# Mutating a minibinder against the AbiEi antitoxin

The target was the AbiEi antitoxin of a type IV toxin-antitoxin system.

Target sequence: MNIQPLLDALELQEQAARVLAGDLREQIDGLQNRLREAETHLEHLAITRTTVTSLADRLPAAPPDLPEHPDYPRILDAFNHATGPQRARDVCQALGHELLPKNVEGTRSKLKRLVKLDILTEVDTGIFARRP

Starting binder sequence: SAELAEAQRLLDEFEAVAEEALRLEPDPVTEAFVRELVRFFRRVLRYAARRLRAAPPGDEAEEAFVDDISRQVMRVLRLYYDEYARQIREAAQ

Folding the sequences together gives this model.
């Protein structure tokens, strides 16, 4: 009676199974960590949504962001007081600048930038209006 | 207000850390999120600053309002700040 070859084969099967089980446990642990991170991120996003909504309700209806140059608020003020569409020369004069070509060209450049930002519209060539 | 100044400082730091993390590991969805979040919080803090400047000196109600807004901004920024800082460290490995 010699069952030693079977017992040896069983031992090799046991060793292989322990290695596989260990590897699978490590993979599960890694996936569980990733799941925990995703759940935390979802919690942060829920807090962010609530906070942003609450803050937005406390703000006045905000105009679109303006570029930093001090002329941009003044340009918008000129359009708010105007009775209709304006040309670059009209705006340049409203800002109190001399009607030199460089000043008019500088004003026109700013008006075209505000059109790109969807704050103004060019209703005809060289004629601008505030978007409603 | 000390809270408003701290919120403005933290927003600047947050933007820098998030941009570095995105440079190392680009993600268009995260990039859009960071861009819009920073844009919104910048607008919120600018509004708070304007409101504080318009208030009489020592107006405790206005100061509390501005501090409350500032704390809410900072709370949200801190949720993500450590996450992005960790991403930068891991990407450097």
């Amino acid at each position: 009676m010699n069952i030693q070859p079977l017992l040896d084969a069983l031992e090799l099967q046991e060793q292989a199974a322990r290695v596989l089980a260990g590897d699978l446990r490590e993979q599960i642990d890694g996936l569980q960590n990733r799941l925990r991170e995703a759940e935390t991120h979802l919690e942060h996003l829920a807090i962010t949504r609530t906070t942003v909504t609450s803050l937005a309700d406390r703000l006045p209806a905000a105009p679109p962001d303006l570029p930093e140059h001090p002329d941009y608020p003044r340009i918008l003020d000129a359009f708010n007081h105007a009775t209709g569409p304006q040309r670059a020369r009209d705006v340049c004069q409203a800002l109190g600048h001399e009607l030199l070509p460089k000043n008019v060209e500088g004003t026109r450049s700013k008006l075209k930038r505000l059109v790109k930002l969807d704050i103004l519209t060019e209703v005809d060539t060289g004629i601008f209006a505030r978007r409603p | 207000s000390a809270e408003l100044a701290e919120a403005q400082r933290l927003l600047d730091e947050f933007e820098a850390v998030a941009e570095e993390a995105l440079r190392l590991e680009p993600d268009p969805v995260t990039e859009a999120f960071v861009r819009e979040l920073v844009r919104f919080f910048r607008r919120v803090l600018r509004y708070a600053a304007r409101r504080l400047r318009a208030a009489p000196p020592g107006d405790e109600a206005e100061e509390a309002f501005v501090d409350d807004i500032s704390r809410q901004v900072m709370r949200v920024l801190r949720l993500y700040y450590d996450e992005y800082a960790r991403q930068i460290r891991e990407a450097a490995q």

All structures and binding effects here came from computation, and none was measured.

## V76Y, L79Y and Y80L

The first candidate changed three residues on binder helix 3. V76 had touched target T48 and T51, and L79 target H44 and I47. Y80 had lain against target H41, H44, L45 and T48, hydrogen-bonding to T48 and the H44 backbone.

The predicted effect on binding was strongly unfavorable, so the starting design stayed. The new Y76 and Y79 hydrogen-bonded to target T48 and H44 respectively, but L80 found no steady contact and the binder shifted. Tyrosines nearby apparently could not replace the one at position 80.

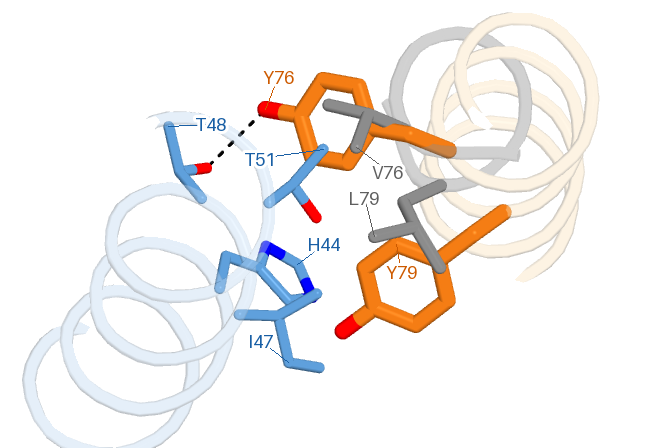
V76Y and L79Y near target H44, I47, T48 and T51, with the old binder laid onto the new pose, old side chains gray, new ones orange and target residues blue. In every panel, a dashed line is a polar contact in that particular model; the text goes by what most predictions agree on, which may be fewer bonds.

## R75W and L79H

On helix 3, binder R75 had only grazed target I47, while L79 touched I47 and hydrogen-bonded through its backbone to target H44.

For this binder, the pair was predicted to hinder binding and was dropped. W75 rested on target I47, and H79 kept leucine's neighbors but lost the hydrogen bond. That loss, or a polar ring beside hydrophobic I47, may have been the cost.

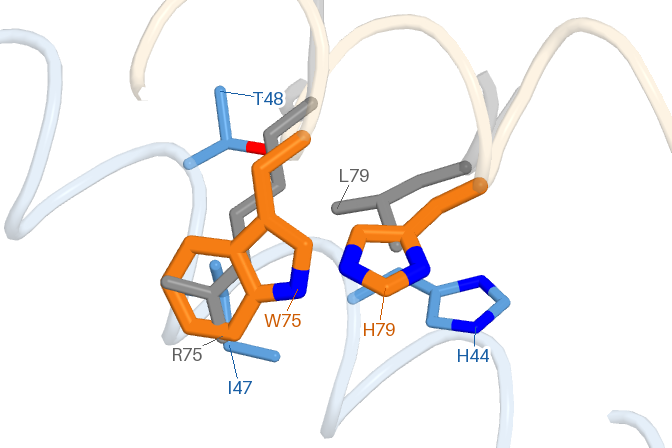
L79H and R75W beside target H44, I47 and T48.

## F40L and Y80K

Binder F40, on helix 2, had covered target V52, L55, A56 and L59, while Y80 occupied its site around target H44.

The candidate was evaluated, and the computed call was unfavorable, so it was set aside. L40 reached only target V52 and A56, K80 made glancing contacts, and binder L79 and E83 lost their hydrogen bonds to the target. Removing two aromatic rings probably loosened the packing.

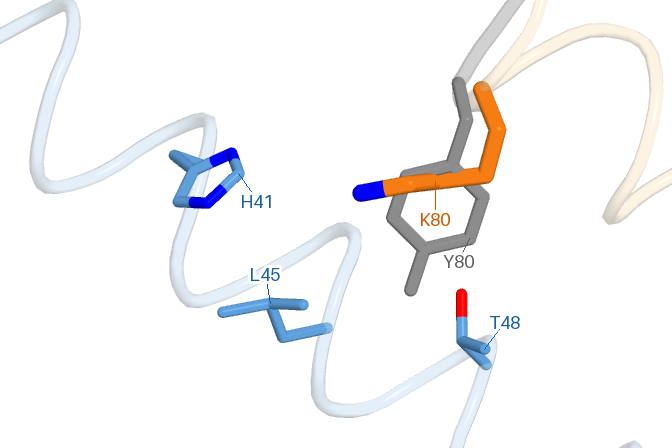
Y80K near target H41, L45 and T48, with the old binder laid onto the new pose.

## I69Q and Q72E

Binder I69 and Q72, on helix 3, had both leaned on target L55.

The predicted effect was about neutral, and neither mutation was kept. Both new residues still touched L55, Q69 hydrogen-bonded to target R58, and E72 reached target T51. Contacts lost by binder Y80 and E83 may have offset these gains.

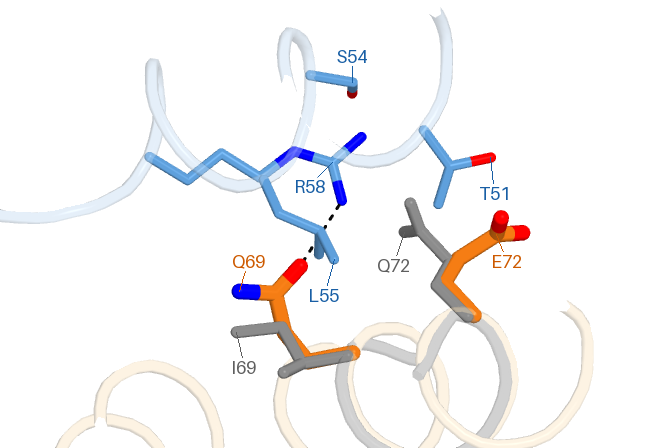
Q72E and I69Q beside target T51, S54, L55 and R58.

## F40Y, R50Y and D68W

On helix 2, binder F40 had covered the hydrophobic patch around target L55, while R50 had no steady contact. On helix 3, D68 had formed a salt bridge with target R58.

These mutations were predicted to help binding, and the candidate became the best design so far. In a shifted pose, Y50 nestled among target L66, Y72, P73 and L76, and W68 lay across target S54, L55 and R58. Binder R46 and Y47 gained contacts too, although Y40 only skimmed its patch. Burying more nonpolar surface under rings likely helped, but no single mutation could be credited.

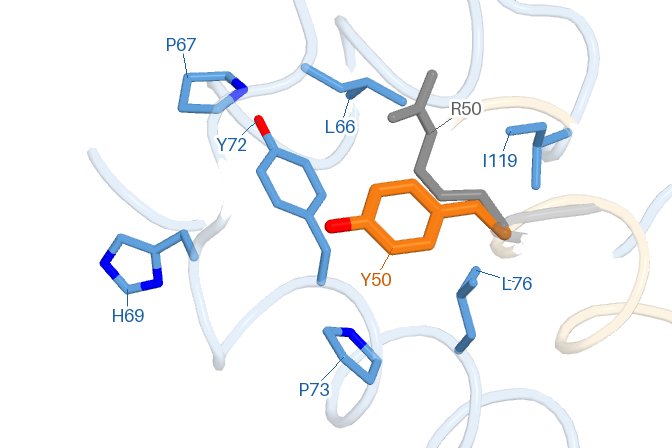
R50Y near target L66, Y72, P73 and L76, with the old binder laid onto the new pose.

## F41L and E83D

Binder F41, on helix 2, had touched target V52. E83, on helix 3, had hydrogen-bonded to target H41 and H44.

On evaluation, the computed call was neutral, and the pair was not retained. Both shorter side chains lost steady contact, while binder L79 regained its backbone hydrogen bond to target H44. The lost contacts were perhaps minor, or compensated.

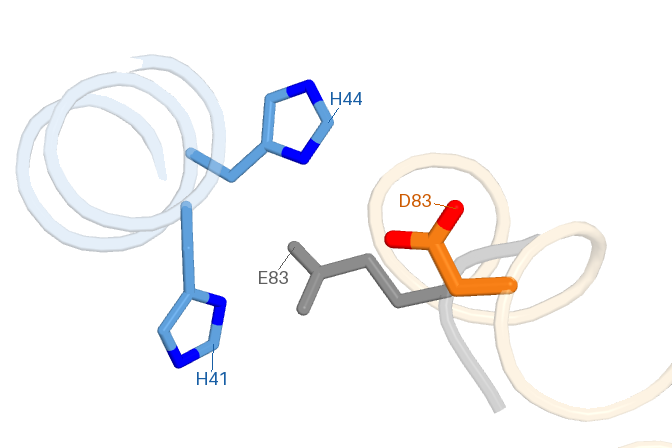
E83D beside target H41 and H44.

## L79I and E90A

On helix 3, binder L79 had rested on target H44 and I47, and E90 had sat near the similarly charged target E37.

The prediction showed essentially no effect on binding, leaving the best design so far unchanged. I79 kept the same partners and A90 had none, while binder F33 and Y80 lost some contacts. Any benefit from relieving the repulsion was apparently small or offset.

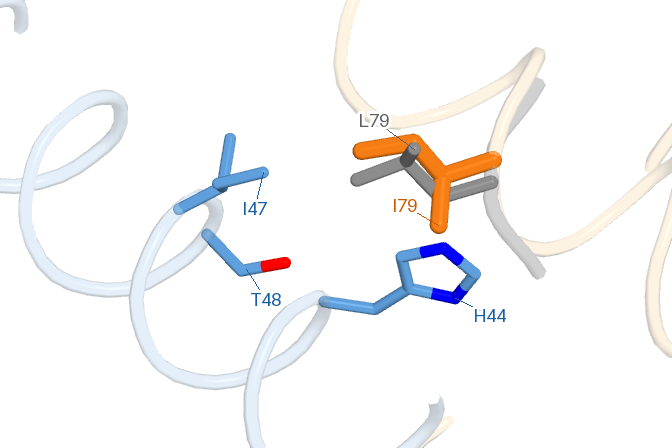
L79I beside target H44, I47 and T48.

## R51I and L79F

Binder R51, on helix 2, had held its positive charge near target R131. L79 had touched target H44 and I47.

For this binder, the pair was modelled as binding-neutral and was not carried forward. I51 made no steady contact, and F79 met the same residues as leucine. Position 79 seemed to tolerate several hydrophobic shapes, and removing a like charge again brought no evident gain.

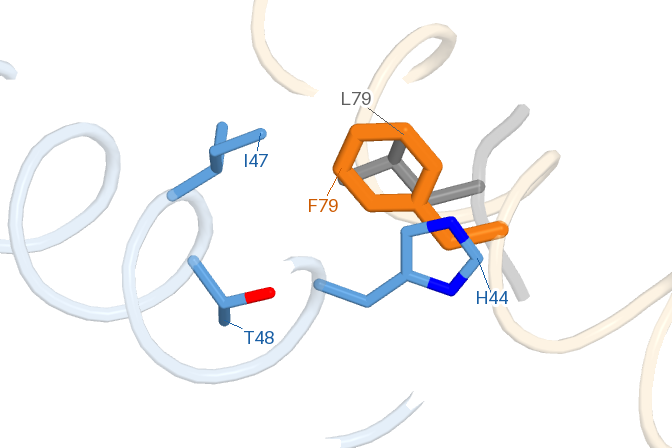
L79F beside target H44, I47 and T48.

## Y40R, E62V and F65I

Binder Y40 had skimmed the hydrophobic patch around target L55. On helix 3, E62 had formed a salt bridge with target R131, and F65 had lain against target R58.

The computed verdict was strongly unfavorable, and the candidate was discarded. V62 and I65 made no steady contact. The pose shifted, with R40 touching target L59 and A62 and hydrogen-bonding to the P60 backbone. Losing two helix 3 contacts and placing a charge by a hydrophobic patch could both have contributed.

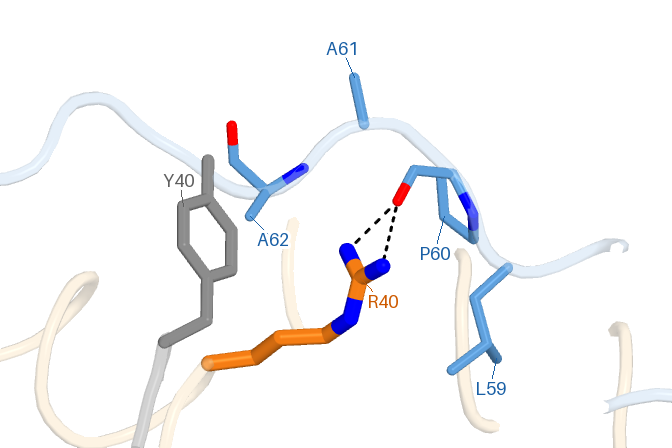
Y40R near target L59, P60, A61 and A62, with the old binder laid onto the new pose.

## F33W and F41W

On helix 2, binder F33 had touched target L45, and F41 target V52.

The expected effect on binding was roughly nil, so both phenylalanines stayed. The tryptophans kept those partners and W41 added target L55, but binder A54 and W68 each lost a contact. Larger rings seemed to fit without improving the interface overall.

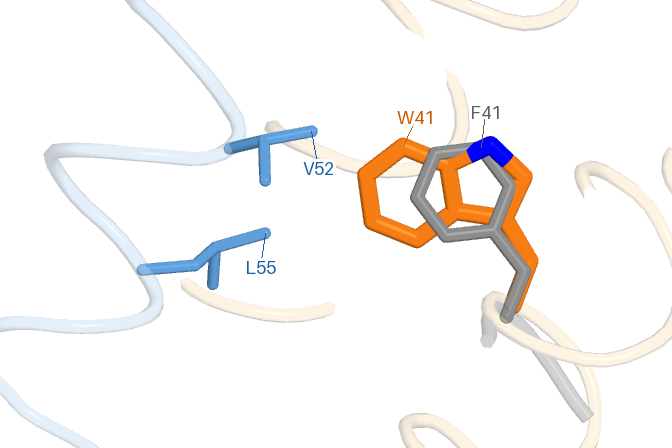
F41W beside target V52 and L55.

## F65Y and Q72H

On helix 3, binder F65 had rested against target R58, and Q72 against target T51 and L55.

The pair was predicted to help binding and became part of the best design so far. Both residues kept their partners, Y65 added a hydrogen bond to the target R58 backbone, and binder R46 reached target P67. Tyrosine's hydroxyl plausibly secured a ring that already fitted, though H72 may also have contributed.

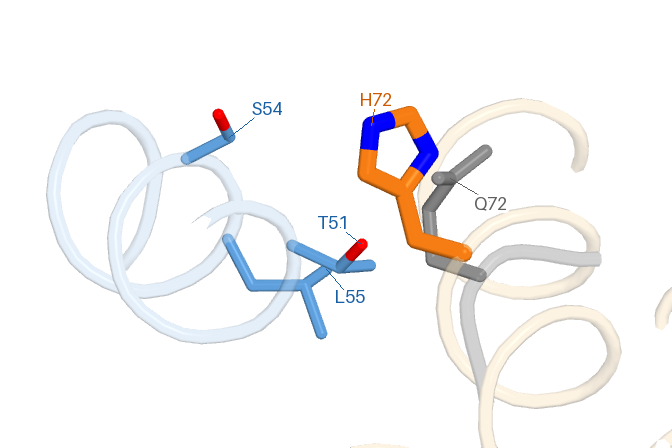
Q72H beside target T51, S54 and L55.

## Y47W and Y80L

Binder Y47, on helix 2, had sat among target L59, P60, L117 and I119. Y80 had filled its usual site, hydrogen-bonding to target T48 and the H44 and L45 backbones.

This candidate was evaluated, predicted to be unfavorable, and dropped. W47 kept its neighbors and added a hydrogen bond to the target L117 backbone, but L80 merely brushed target T48. Losing the ring and hydroxyl at position 80 probably outweighed that gain.

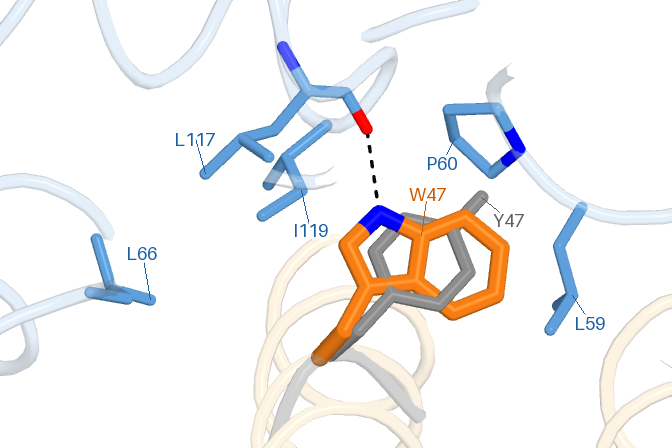
Y47W among target L59, P60, L66, L117 and I119.

## E25Q and A85S

Neither binder E25, in a loop, nor A85, on helix 3, had steadily touched the target.

The predicted effect was neutral, and neither mutation was adopted. Q25 and S85 also stayed out of contact, which likely explained why they mattered so little.

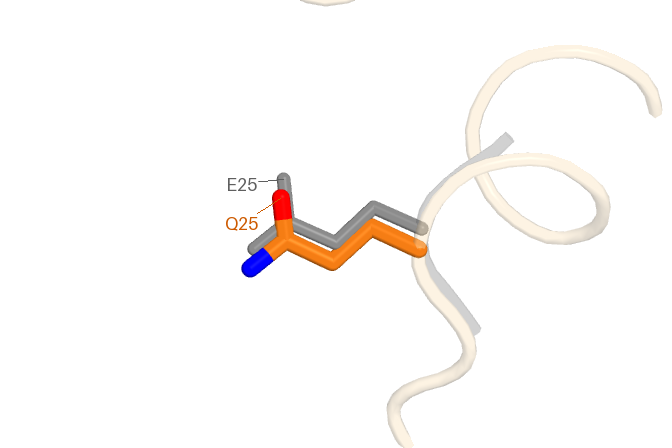
E25Q, with no target residue close enough to be drawn.

## V73A and A85S

On helix 3, binder V73 had just grazed target L55, and A85 had no steady partner.

For this binder, the pair was computed to be binding-neutral and was left out. Neither new residue contacted the target steadily, suggesting that valine's light touch had contributed little.

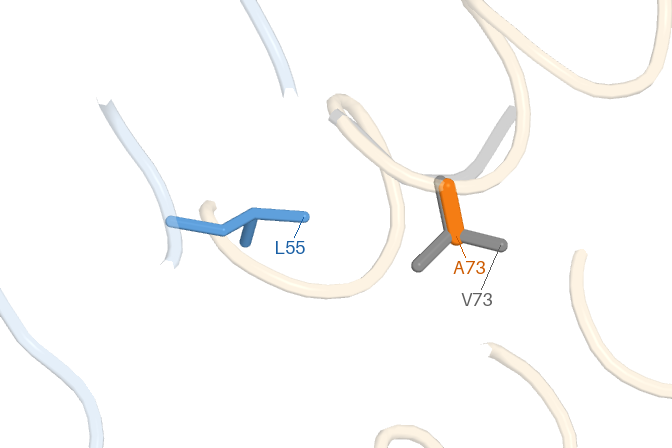
V73A near target L55.

## I69Y, L79M and Y80M

Along helix 3, binder I69 had touched target L55, and L79 target H44 and I47. Y80 had held its hydrogen bonds to target H44, L45 and T48.

The computed call on binding was unfavorable, so the best design so far stood. Y69 spread across target L55, R58 and L59 and hydrogen-bonded to the R58 backbone, and M79 kept leucine's partners. M80, however, made only faint contact and no hydrogen bonds, again pointing to position 80 as the likely cost.

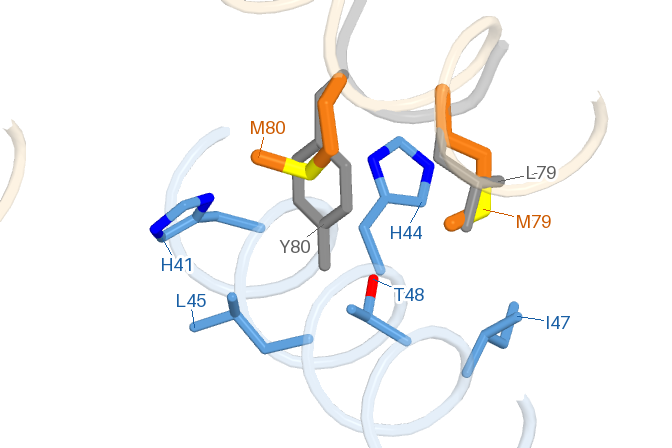
Y80M and L79M beside target H41, H44, L45, I47 and T48.

## Y50R and E83M

Binder Y50 had nestled among target L66, Y72, P73 and L76, while E83 hydrogen-bonded to target H41 and H44.

The predicted effect was strongly unfavorable, and the pair was rejected. R50 only brushed target D118, and M83 touched target H41 without hydrogen bonding. The pose shifted, and binder R46 lost its hold on target L66 and P67. Since an earlier candidate had tolerated losing the E83 contacts, removing Y50 was the likelier cause.

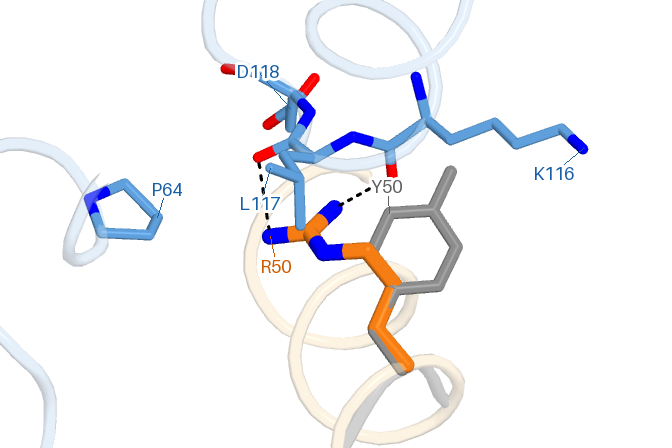
Y50R near target P64, K116, L117 and D118, with the old binder laid onto the new pose.

## Y50R, W68D and Y80H

Binder Y50 had occupied the patch around target Y72, W68 had covered target S54, L55 and R58, and Y80 had filled the site around target H44.

These mutations were predicted to hinder binding greatly and were not kept. D68 restored the salt bridge with target R58, but R50 had no steady contact, H80 retained only a hydrogen bond to target T48, and the binder shifted. The polar contacts apparently could not replace aromatic packing at three separate sites.

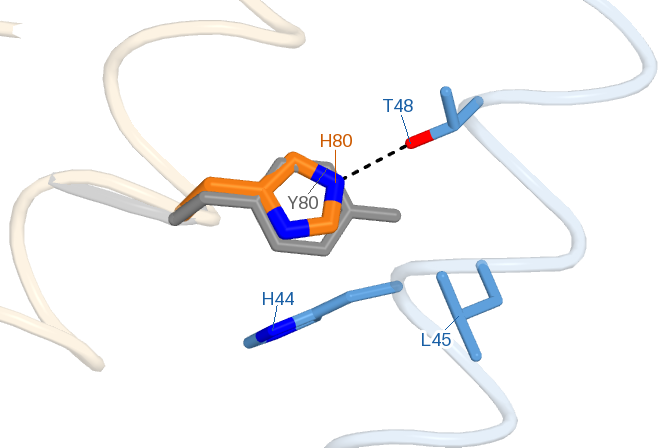
Y80H near target H44, L45 and T48, with the old binder laid onto the new pose.

## The resulting design

The best design overall carried F40Y, R50Y, F65Y, D68W and Q72H. It was predicted to bind better than the start, and its interface was modelled with confidence.

Final binder sequence: SAELAEAQRLLDEFEAVAEEALRLEPDPVTEAFVRELVRYFRRVLRYAAYRLRAAPPGDEAEEAYVDWISRHVMRVLRLYYDEYARQIREAAQ

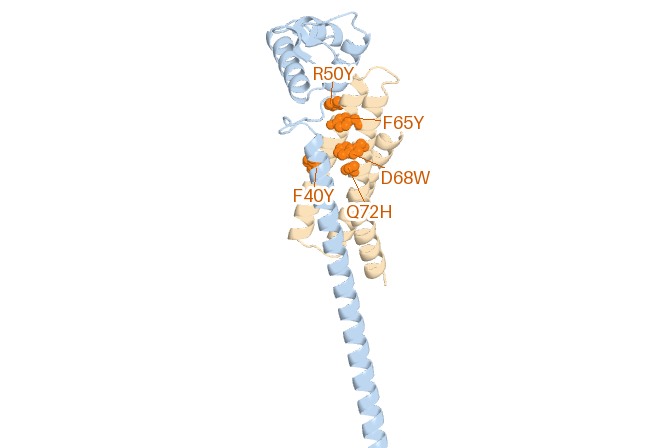
The whole final complex, with the target pale blue, the binder pale orange and the side chains that differ from the start as orange spheres.

## What this target wants from a binder

The predictions favored tyrosines at two separate sites: binder Y50 on the largely nonpolar patch of target L66, Y72, P73 and L76, and binder Y80 packing and hydrogen-bonding around target H44, L45 and T48. Every candidate that replaced either fared worse, although neither was changed alone.

Along target T51 to R58, the favored combination was binder Y65, W68 and H72, offering rings for packing and a hydrogen bond to the target backbone. Supporting contacts included binder Y47 against target L59, P60, L117 and I119, binder R46 along target L66 to E68, and the acidic binder E62 paired with target R131.

Binder positions 33, 41 and 79 accepted other hydrophobic side chains without predicted gain, and candidates that removed like charges or altered residues outside the interface made little difference. The predictions argued against arginine at position 50 and against leucine, lysine, methionine or histidine at position 80, even with new contacts elsewhere. They also disfavored R75W with L79H, and arginine at position 40 combined with losing the acid at 62 and the ring at 65.